# Shaping a minibinder against trehalose 6-phosphate phosphatase

Target, trehalose 6-phosphate phosphatase from Phyllobacterium: MKPEIKDVLPTDLRAWALFLDIDGTLIDLAPTPNGIIVPEVLPEHLSSLYKQLDGAMALVTGRSIESADAMFAPFQFPIAGMHGSEVRDGVGHQATKLIDRLALDEARQELEKLTLRWPQTIIEDKGLAIAVHYRQVPEAERAVQATLSTIHSKLGDGWKLQSGKMVVELLPSGTDKGSAIADFMSTAPYKGRRPLAIGDDLTDEAMFRFVNGSNGRSVRVGTPLFQSDAQYEVNSANDVRSWIAALANSSG

Starting binder, 63 residues: MEKDKDPYLVTEVEANGKTYKVAVRLINGQDFVEVYFDPGERDPRKEIEEEIEKLLAELERRR

Co-folded model of the target and the binder:
């Protein structure tokens, strides 16, 4: 039996440090990268929560920091983007994993050749990573995977391939959402609080494992197709947004 | 990322006609380049990272 949402998501944030995934957690997933819809009030509600938490909030996402900033403009929050390969703190200091950008540019050019044979593939350049989307041409899957596997073999162990729903991503290795949360929790204003992590997919499992071992709370959005380490679940991104809205409005 | 680990390289890098103070830290076995830049200015990170790569390569050659 699932507990009530108020038994899963706290109504008093004073003891908590909040870590939020974006896609599938704060916003609904879209069929294409361009099809996402950010509810108009969500940025202001997140800003209200950030203030209530005295800054002990961060976004933890596979998106670039630039992409997340565009979604929540004019607000900029502490954020671990690219699964922890780029991070911004509450005073605007950014740290970025040093990568071989020439090699990544060559990989991007090689992947763009896929669009000559498979015009419906979408190449997404994330700055530190490249994703190849093939939802609109599923029969390209083998070609996409083979091309990326060859590129990865040339780049070596500083890079990894990560598969999602009709997408394969080439991204830096050595960081994940769990290590990103651990880094946030080592300093003010997060240190000393209980971590609460909310996410919806396989890349969020690393942050669930971290908070489970840190006297925190892990909350999965939706029903996974895999065994999740999350302690609790809620049904949808709308449930998370409703919780955020309730907190934002109650302070007023 | 641990904010209290000492960087192994602190230097200044010119990019976009400006000078940036840059720190390089080893975090979980990976090099991270830390820089501050104002919201709205042209993002200097690509140029800074290229200069840091050149500097690290030169230091390795002079070992």
């Amino acid at each position: 039996m699932k507990p009530e949402i108020k038994d899963v998501l706290p109504t008093d944030l004073r003891a908590w440090a909040l870590f939020l995934d974006i896609d599938g957690t704060l916003i609904d997933l879209a069929p294409t990268p361009n099809g996402i819809i950010v509810p108009e009030v969500l940025p202001e509600h997140l800003s209200s929560l950030y203030k209530q938490l005295d800054g002990a909030m961060a976004l933890v996402t596979g998106r670039s920091i630039e992409s997340a900033d565009a979604m929540f403009a004019p607000f900029q929050f502490p954020i671990a983007g690219m699964h922890g390969s780029e991070v911004r703190d509450g005073v605007g200091h950014q740290a970025t994993k040093l990568i071989d950008r020439l090699a990544l540019d060559e990989a991007r050019q090689e992947l763009e050749k896929l669009t000559l044979r498979w015009p419906q593939t979408i190449i997404e350049d994330k700055g530190l990573a490249i994703a190849v989307h093939y939802r609109q041409v599923p029969e390209a899957e083998r070609a996409v995977q083979a091309t990326l596997s060859t590129i990865h073999s040339k780049l070596g162990d500083g890079w990894k391939l990560q598969s999602g729903k009709m997408v394969v991503e080439l991204l830096p290795s050595g960081t994940d959402k769990g290590s990103a949360i651990a880094d946030f929790m080592s300093t003010a204003p997060y240190k000393g609080r209980r971590p609460l992590a909310i996410g919806d997919d396989l890349t969020d499992e690393a942050m669930f494992r971290f908070v489970n071992g840190s006297n925190g709370r892990s909350v999965r959005v939706g029903t996974p197709l895999f065994q999740s380490d999350a302690q609790y679940e809620v049904n949808s991104a709308n449930d998370v947004r409703s919780w955020i809205a309730a907190l934002a409005n109650s302070s007023g | 990322m641990e904010k209290d680990k000492d960087p192994y390289l602190v230097t200044e890098v010119e990019a976009n006609g400006k000078t940036y103070k840059v720190a390089v830290r080893l975090i979980n076995g990976q090099d991270f380049v830390e820089v501050y830049f104002d919201p709205g200015e042209r993002d200097p990170r690509k140029e800074i990272e290229e200069e840091i790569e050149k500097l690290l390569a030169e230091l390795e050659r002079r070992r």

The site centres on a target strand running from His93 to Lys97, with the loop residues Gly90 to Gly92 at one end and Leu98, close to the helical Arg101, at the other. All structures and binding outcomes here are computed predictions, and none has been measured. Each step alters the current lead, meaning the best design so far, and is judged against it.

## The middle of the binder's third strand

Step 1 changes Glu34 to Asp. The starting binder cannot be placed reliably on the target, so the glutamate has no assignable contacts. The substitution is predicted to render the binder neither more nor less potent at binding. Placement remains uncertain with the shorter acidic side chain, and Glu34 stays.

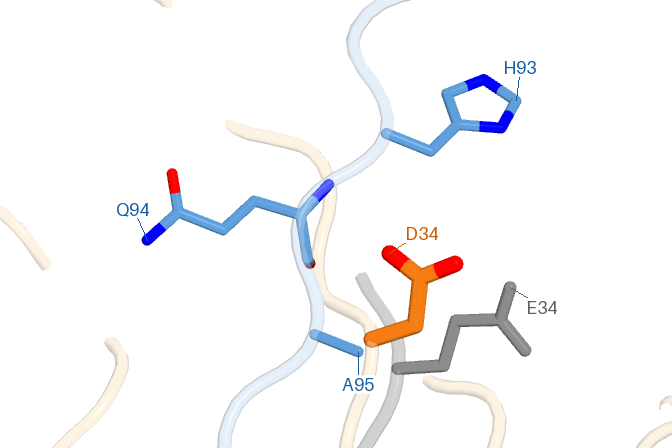
Glu34 to Asp, with the old side chain in gray, the new one in orange, and target His93, Gln94 and Ala95 in blue. Dashes in these pictures mark polar contacts in a single prediction; only those that persist from model to model count as bonds in the text.

Step 2 changes Phe32 to Trp on the same strand, again with no earlier contacts to go on. In the model, this renders the binder stickier toward the target. It now takes a defined position, with Trp32 resting against target Ser85, Ala95, Thr96, Lys97 and Thr175. The larger indole ring probably spans this patch more fully than a phenyl ring can, anchoring the strand. This variant becomes the current lead.

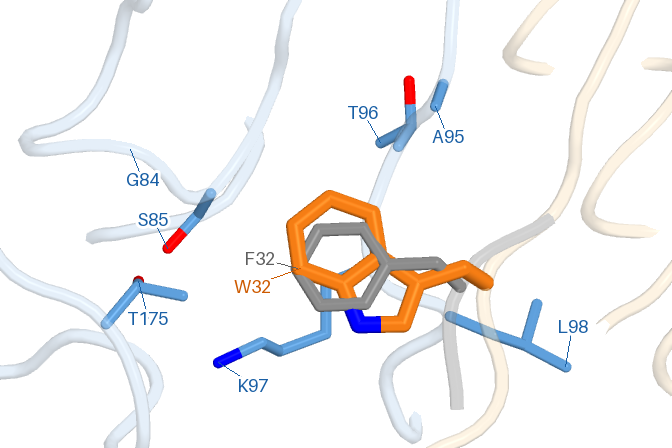
Phe32 to Trp, shown with target Ser85, Ala95, Thr96, Lys97 and Thr175.

Step 3 changes Val33 to Asn. The valine shares a backbone hydrogen bond with target Thr96 and leans on target Leu98. With this substitution, the binder likely ranks far below the current lead in predicted binding, and it loses its defined position. Asparagine is polar and less inclined to form strands than the beta-branched valine, so both the nonpolar contact and the backbone pairing may suffer. Val33 stays.

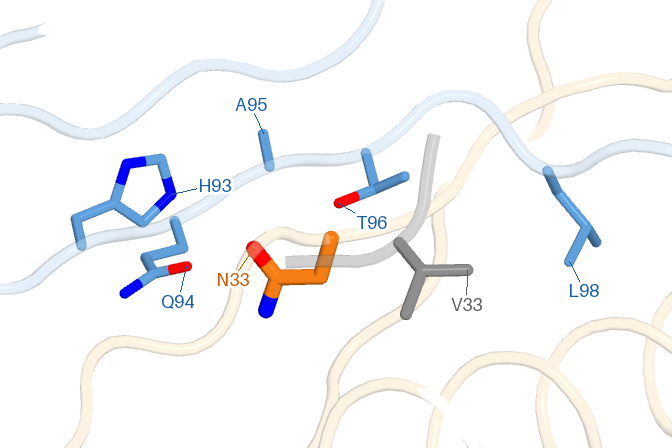
Val33 to Asn, laid onto the earlier design's pose, with target His93 to Thr96 and Leu98.

Step 4 changes Gln30 to Tyr. The glutamine lies against target Lys97 and hydrogen bonds both to it and to the backbone of target Ser173. The substitution is predicted to render the binder far less potent, and no dependable arrangement of the complex emerges. A rigid, bulky ring may be unable to fit where the slim, flexible amide does. Gln30 is retained.

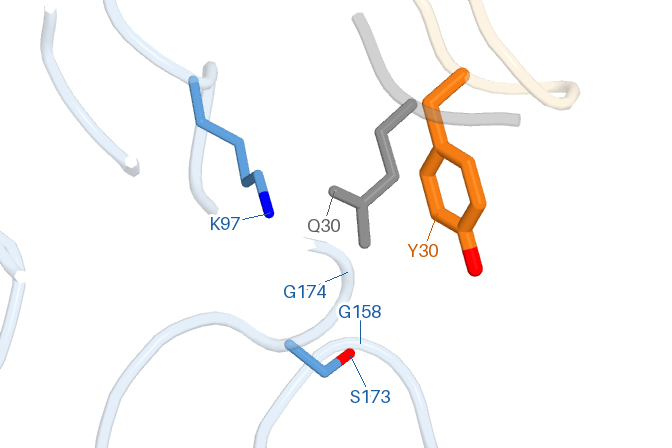
Gln30 to Tyr, laid onto the earlier design's pose, with target Lys97, Gly158, Ser173 and Gly174.

Step 5 combines Val33 to Lys with Ile52 to Thr. Val33 pairs with target Thr96 and touches target Leu98, which Ile52 only grazes from the binder's helix. Together the substitutions render the modelled binder far less sticky, with no trustworthy placement. Both remove hydrophobic side chains near target Leu98, a plausible cause that agrees with step 3, although their separate effects cannot be told apart. Neither is kept.

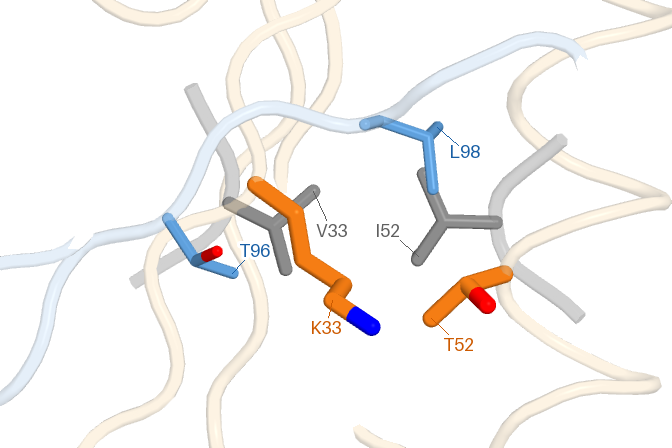
Val33 to Lys and Ile52 to Thr, shown with target Thr96 and Leu98.

Step 6 changes Glu34 to Leu. In the current lead, the glutamate sits against target Ala95. With leucine, the binder is expected to rank far below the lead, and its position on the target becomes uncertain. The old contact does not explain this, since leucine would ordinarily suit an alanine neighbour. Glu34 stays.

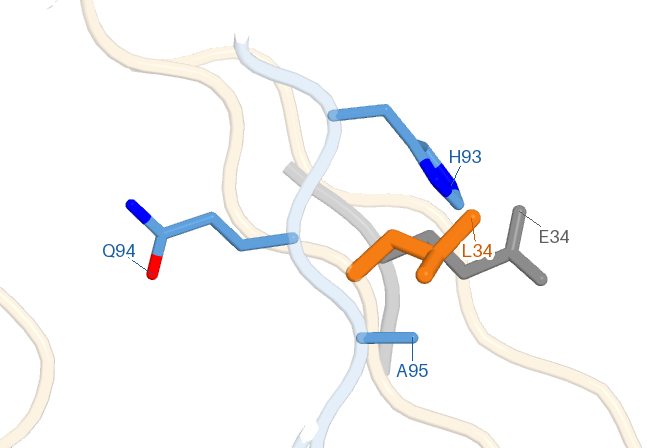
Glu34 to Leu, laid onto the earlier design's pose, with target His93, Gln94 and Ala95.

Step 7 changes Trp32 to Ile, replacing the ring that covers target Ser85, Ala95 to Lys97 and Thr175. This is predicted to render the binder far less potent, and it no longer settles convincingly on the target. Isoleucine is hydrophobic and favors strands, so the result, read alongside step 2, suggests that the position needs tryptophan's broad, flat surface. Trp32 is retained.

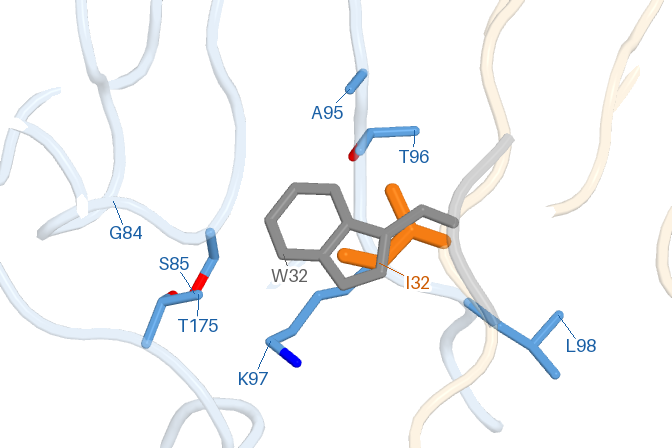
Trp32 to Ile, shown with target Ser85, Ala95, Thr96, Lys97 and Thr175.

## The binder's helix and loop near target Gln94

Step 8 changes Arg45 to Met in the helix. The arginine forms a salt bridge with target Glu86, hydrogen bonds to target Gln94 and Thr96, and presses against that glutamine. The substitution renders the binder stickier in the prediction and is carried forward.

Met45 nestles against target Gln94 and Thr96. Elsewhere, Phe37 gains a backbone hydrogen bond with target Gly92, and the Gly40 backbone gains one to target Gln76. Gln30 trades its earlier hydrogen bonds for one to the backbone of target Leu98, while Glu49 loses contact with that leucine. A smaller, uncharged side chain may let the binder settle further along the target strand, outweighing the lost salt bridge.

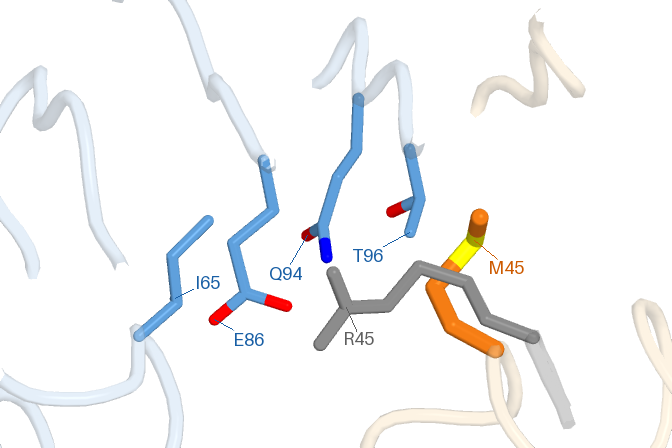
Arg45 to Met, shown with target Ile65, Glu86, Gln94 and Thr96.

Step 9 changes Asp43 to Ile, at a loop position that only brushes target Gln94. With this substitution, the binder likely ranks far above the current lead in computed binding, and the variant takes its place.

Ile43 now makes steady contact with target Gln94, and Phe37 comes to rest against target Arg88, Gly92 and His93. The Gly40 hydrogen bond disappears, as does the contact between Met45 and target Gln94. Isoleucine probably covers the glutamine's methylene groups without the cost of stripping water from a carboxylate, and it may also help seat the loop.

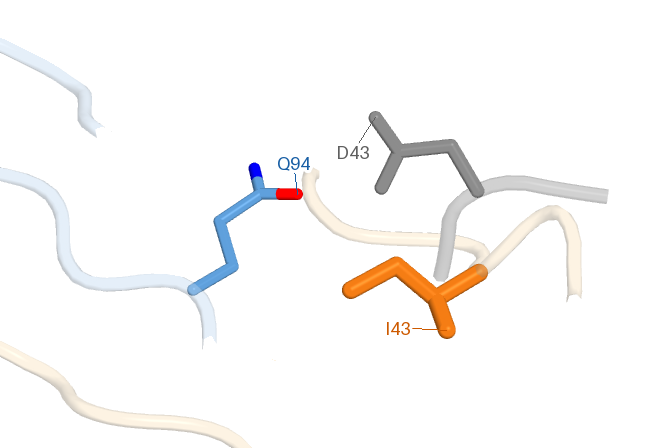
Asp43 to Ile, shown with target Gln94.

Step 10 changes Phe37 to Gly. This loop residue touches target Arg88, Gly92, His93 and Gln94, and bonds backbone to backbone with that glycine. The substitution leaves the binder's predicted potency about the same.

Gly37 keeps only the backbone bond. Lys3 gains a salt bridge with target Asp89 and Met45 regains target Gln94, while Glu34 loses its hydrogen bond and packing with target His93, and Pro39 parts from target Gly92. Either the ring contributes less than its contacts suggest, or the gains compensate. The lead keeps Phe37.

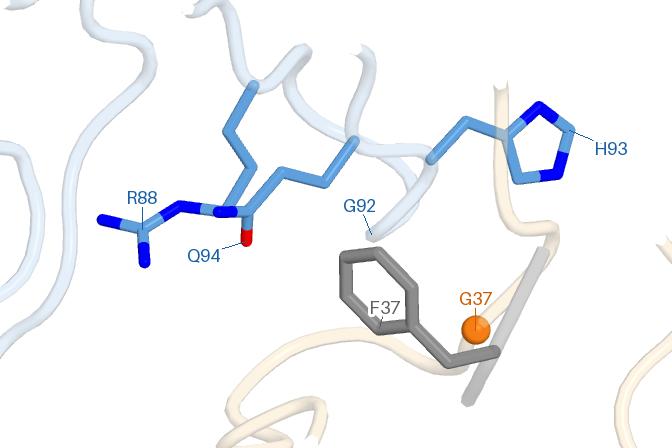
Phe37 to Gly, shown with target Arg88, Gly92, His93 and Gln94.

## The binder's N-terminus and the interface rim

Step 11 changes Lys3 to Tyr, where the lysine makes only glancing contact with target His93. With tyrosine, the binder is expected to rank alongside the current lead. Tyr3 finds no lasting partner, and the Met1 backbone loses a hydrogen bond to target Asp183. This end of the chain may be too mobile for either change to matter. Lys3 stays.

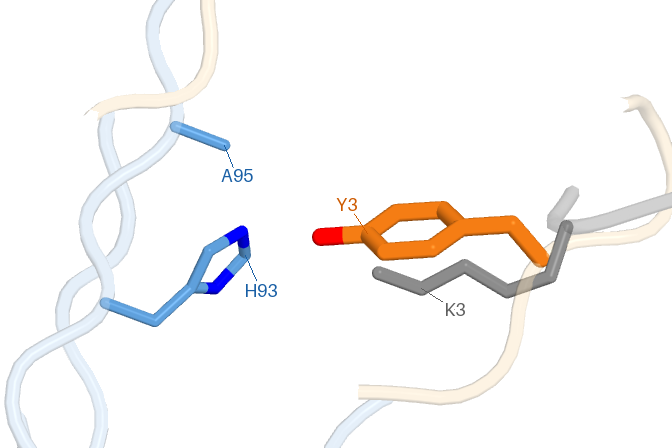
Lys3 to Tyr, shown with target His93 and Ala95.

Step 12 combines Glu2 to Phe with Glu49 to Val. Glu2 has no consistent target contact, whereas Glu49, in the helix, touches target Thr96 and forms a salt bridge with target Arg101. The pair is predicted to render the binder more potent, and both enter the lead.

Phe2 lies against target His93 and Ala95, while Val49 only skims target Thr96, Leu98 and Arg101. Met1 gains contact with target Asp183, and Met45 with target Gln94 and Ala95. Added packing may outweigh an exposed salt bridge, but neither substitution can be credited alone.

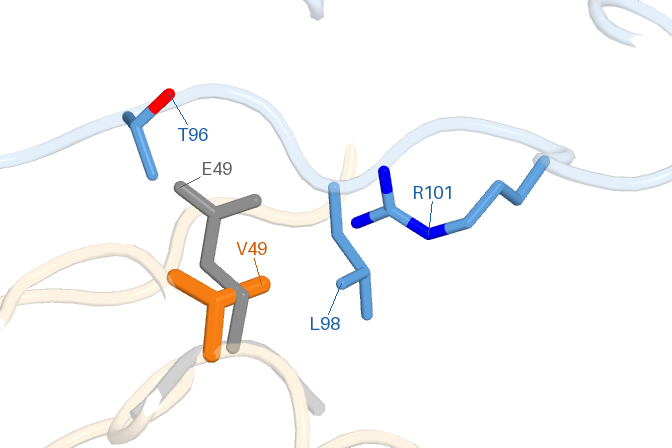
Glu49 to Val, shown with target Thr96, Leu98 and Arg101.

Step 13 changes Gly40 to Ser, at a loop position just within reach of target Gln76. The modelled binder is no more or less sticky. Ser40 has no stable contact, but Arg42 now meets target Gln76 and hydrogen bonds to the backbone of target Pro74. The loop appears to adjust with little net effect, and Gly40 stays.

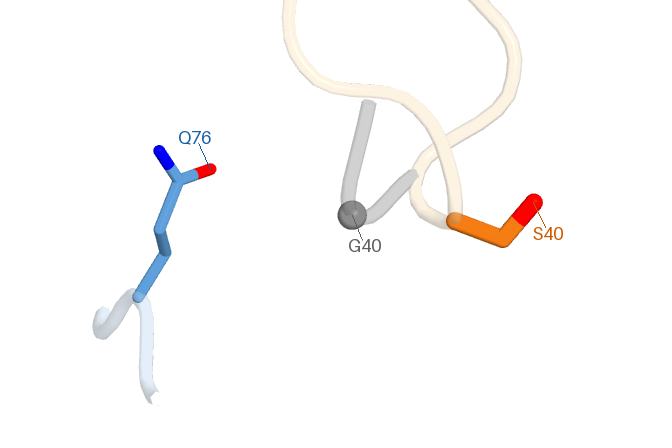
Gly40 to Ser, shown with target Gln76.

Step 14 changes Phe2 to Tyr, adding a hydroxyl to the ring that touches target His93 and Ala95. The variant likely ranks alongside the current lead in predicted binding. Tyr2 holds no steady contact, Met1 leaves target Asp183, and Glu34 loses its interactions with target His93. That these losses cost so little suggests the Phe2 contacts are dispensable. The lead keeps Phe2.

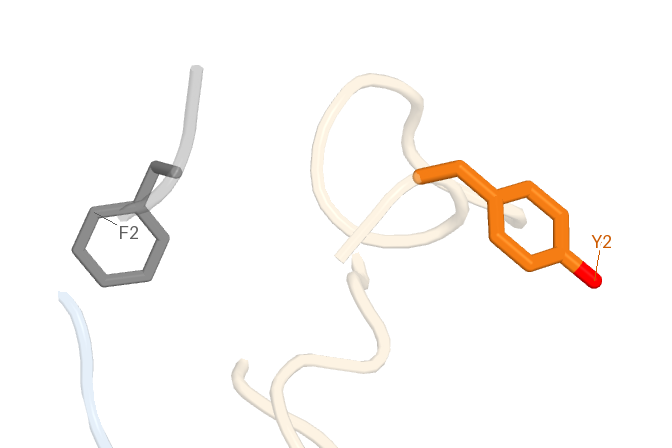
Phe2 to Tyr, with the old binder laid onto the new pose and no target residue near enough to draw.

Step 15 changes Pro39 to Ala, where the proline rests on target Val91 and Gly92. This is predicted to render the binder neither more nor less potent. Ala39 touches only the valine. Met1 moves from target Asp183 to target Val87, Asp89 and His93, and that histidine loses its Phe2 contact and Glu34 hydrogen bond. The rim seems to allow several comparable arrangements. Pro39 stays.

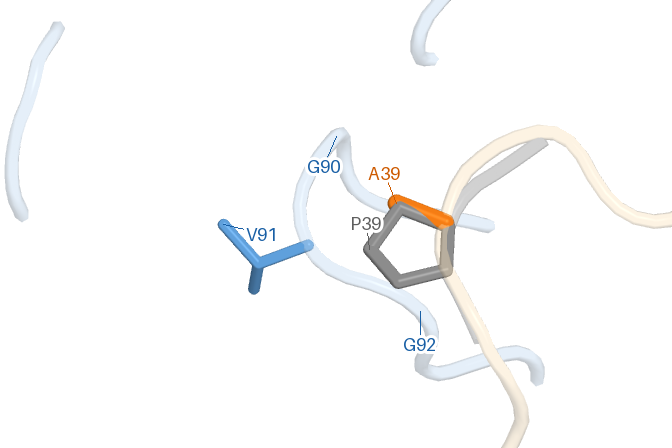
Pro39 to Ala, shown with target Gly90, Val91 and Gly92.

## The whole interface

The best design is the lead from step 12, carrying Glu2 to Phe, Phe32 to Trp, Asp43 to Ile, Arg45 to Met and Glu49 to Val. It ranks far above the start in predicted binding, and its interface is modelled with confidence.

Its sequence: MFKDKDPYLVTEVEANGKTYKVAVRLINGQDWVEVYFDPGERIPMKEIVEEIEKLLAELERRR

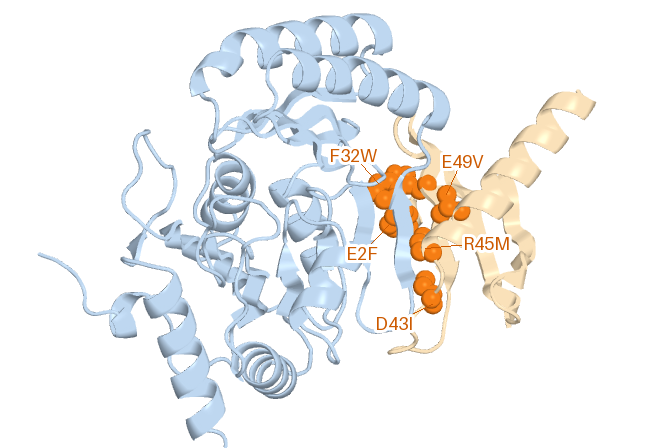
The whole final complex, with the target in pale blue, the binder in pale orange, and side chains that differ from the start as orange spheres.

The predictions favor a binder that pairs with the target strand through backbone hydrogen bonds, from binder Asp31, Val33, Val35 and Phe37 to target Leu98, Thr96, Gln94 and Gly92 respectively. Along the binder strand, they favor a broad tryptophan at 32, a hydrophobic, strand-forming valine at 33, and the flexible polar Gln30 and Glu34. Beside it, they prefer nonpolar Ile43 and Met45 to the charged originals, covering target Gln94 to Thr96. Phe2 and Val49 are supported only as a pair.

The changes to avoid, by these predictions, are a smaller side chain at binder position 32, polar replacements at 33, tyrosine at 30 and leucine at 34. Binder loop positions 2, 3, 37, 39 and 40 tolerate the single substitutions tried, with little effect on expected binding even when their contacts shift.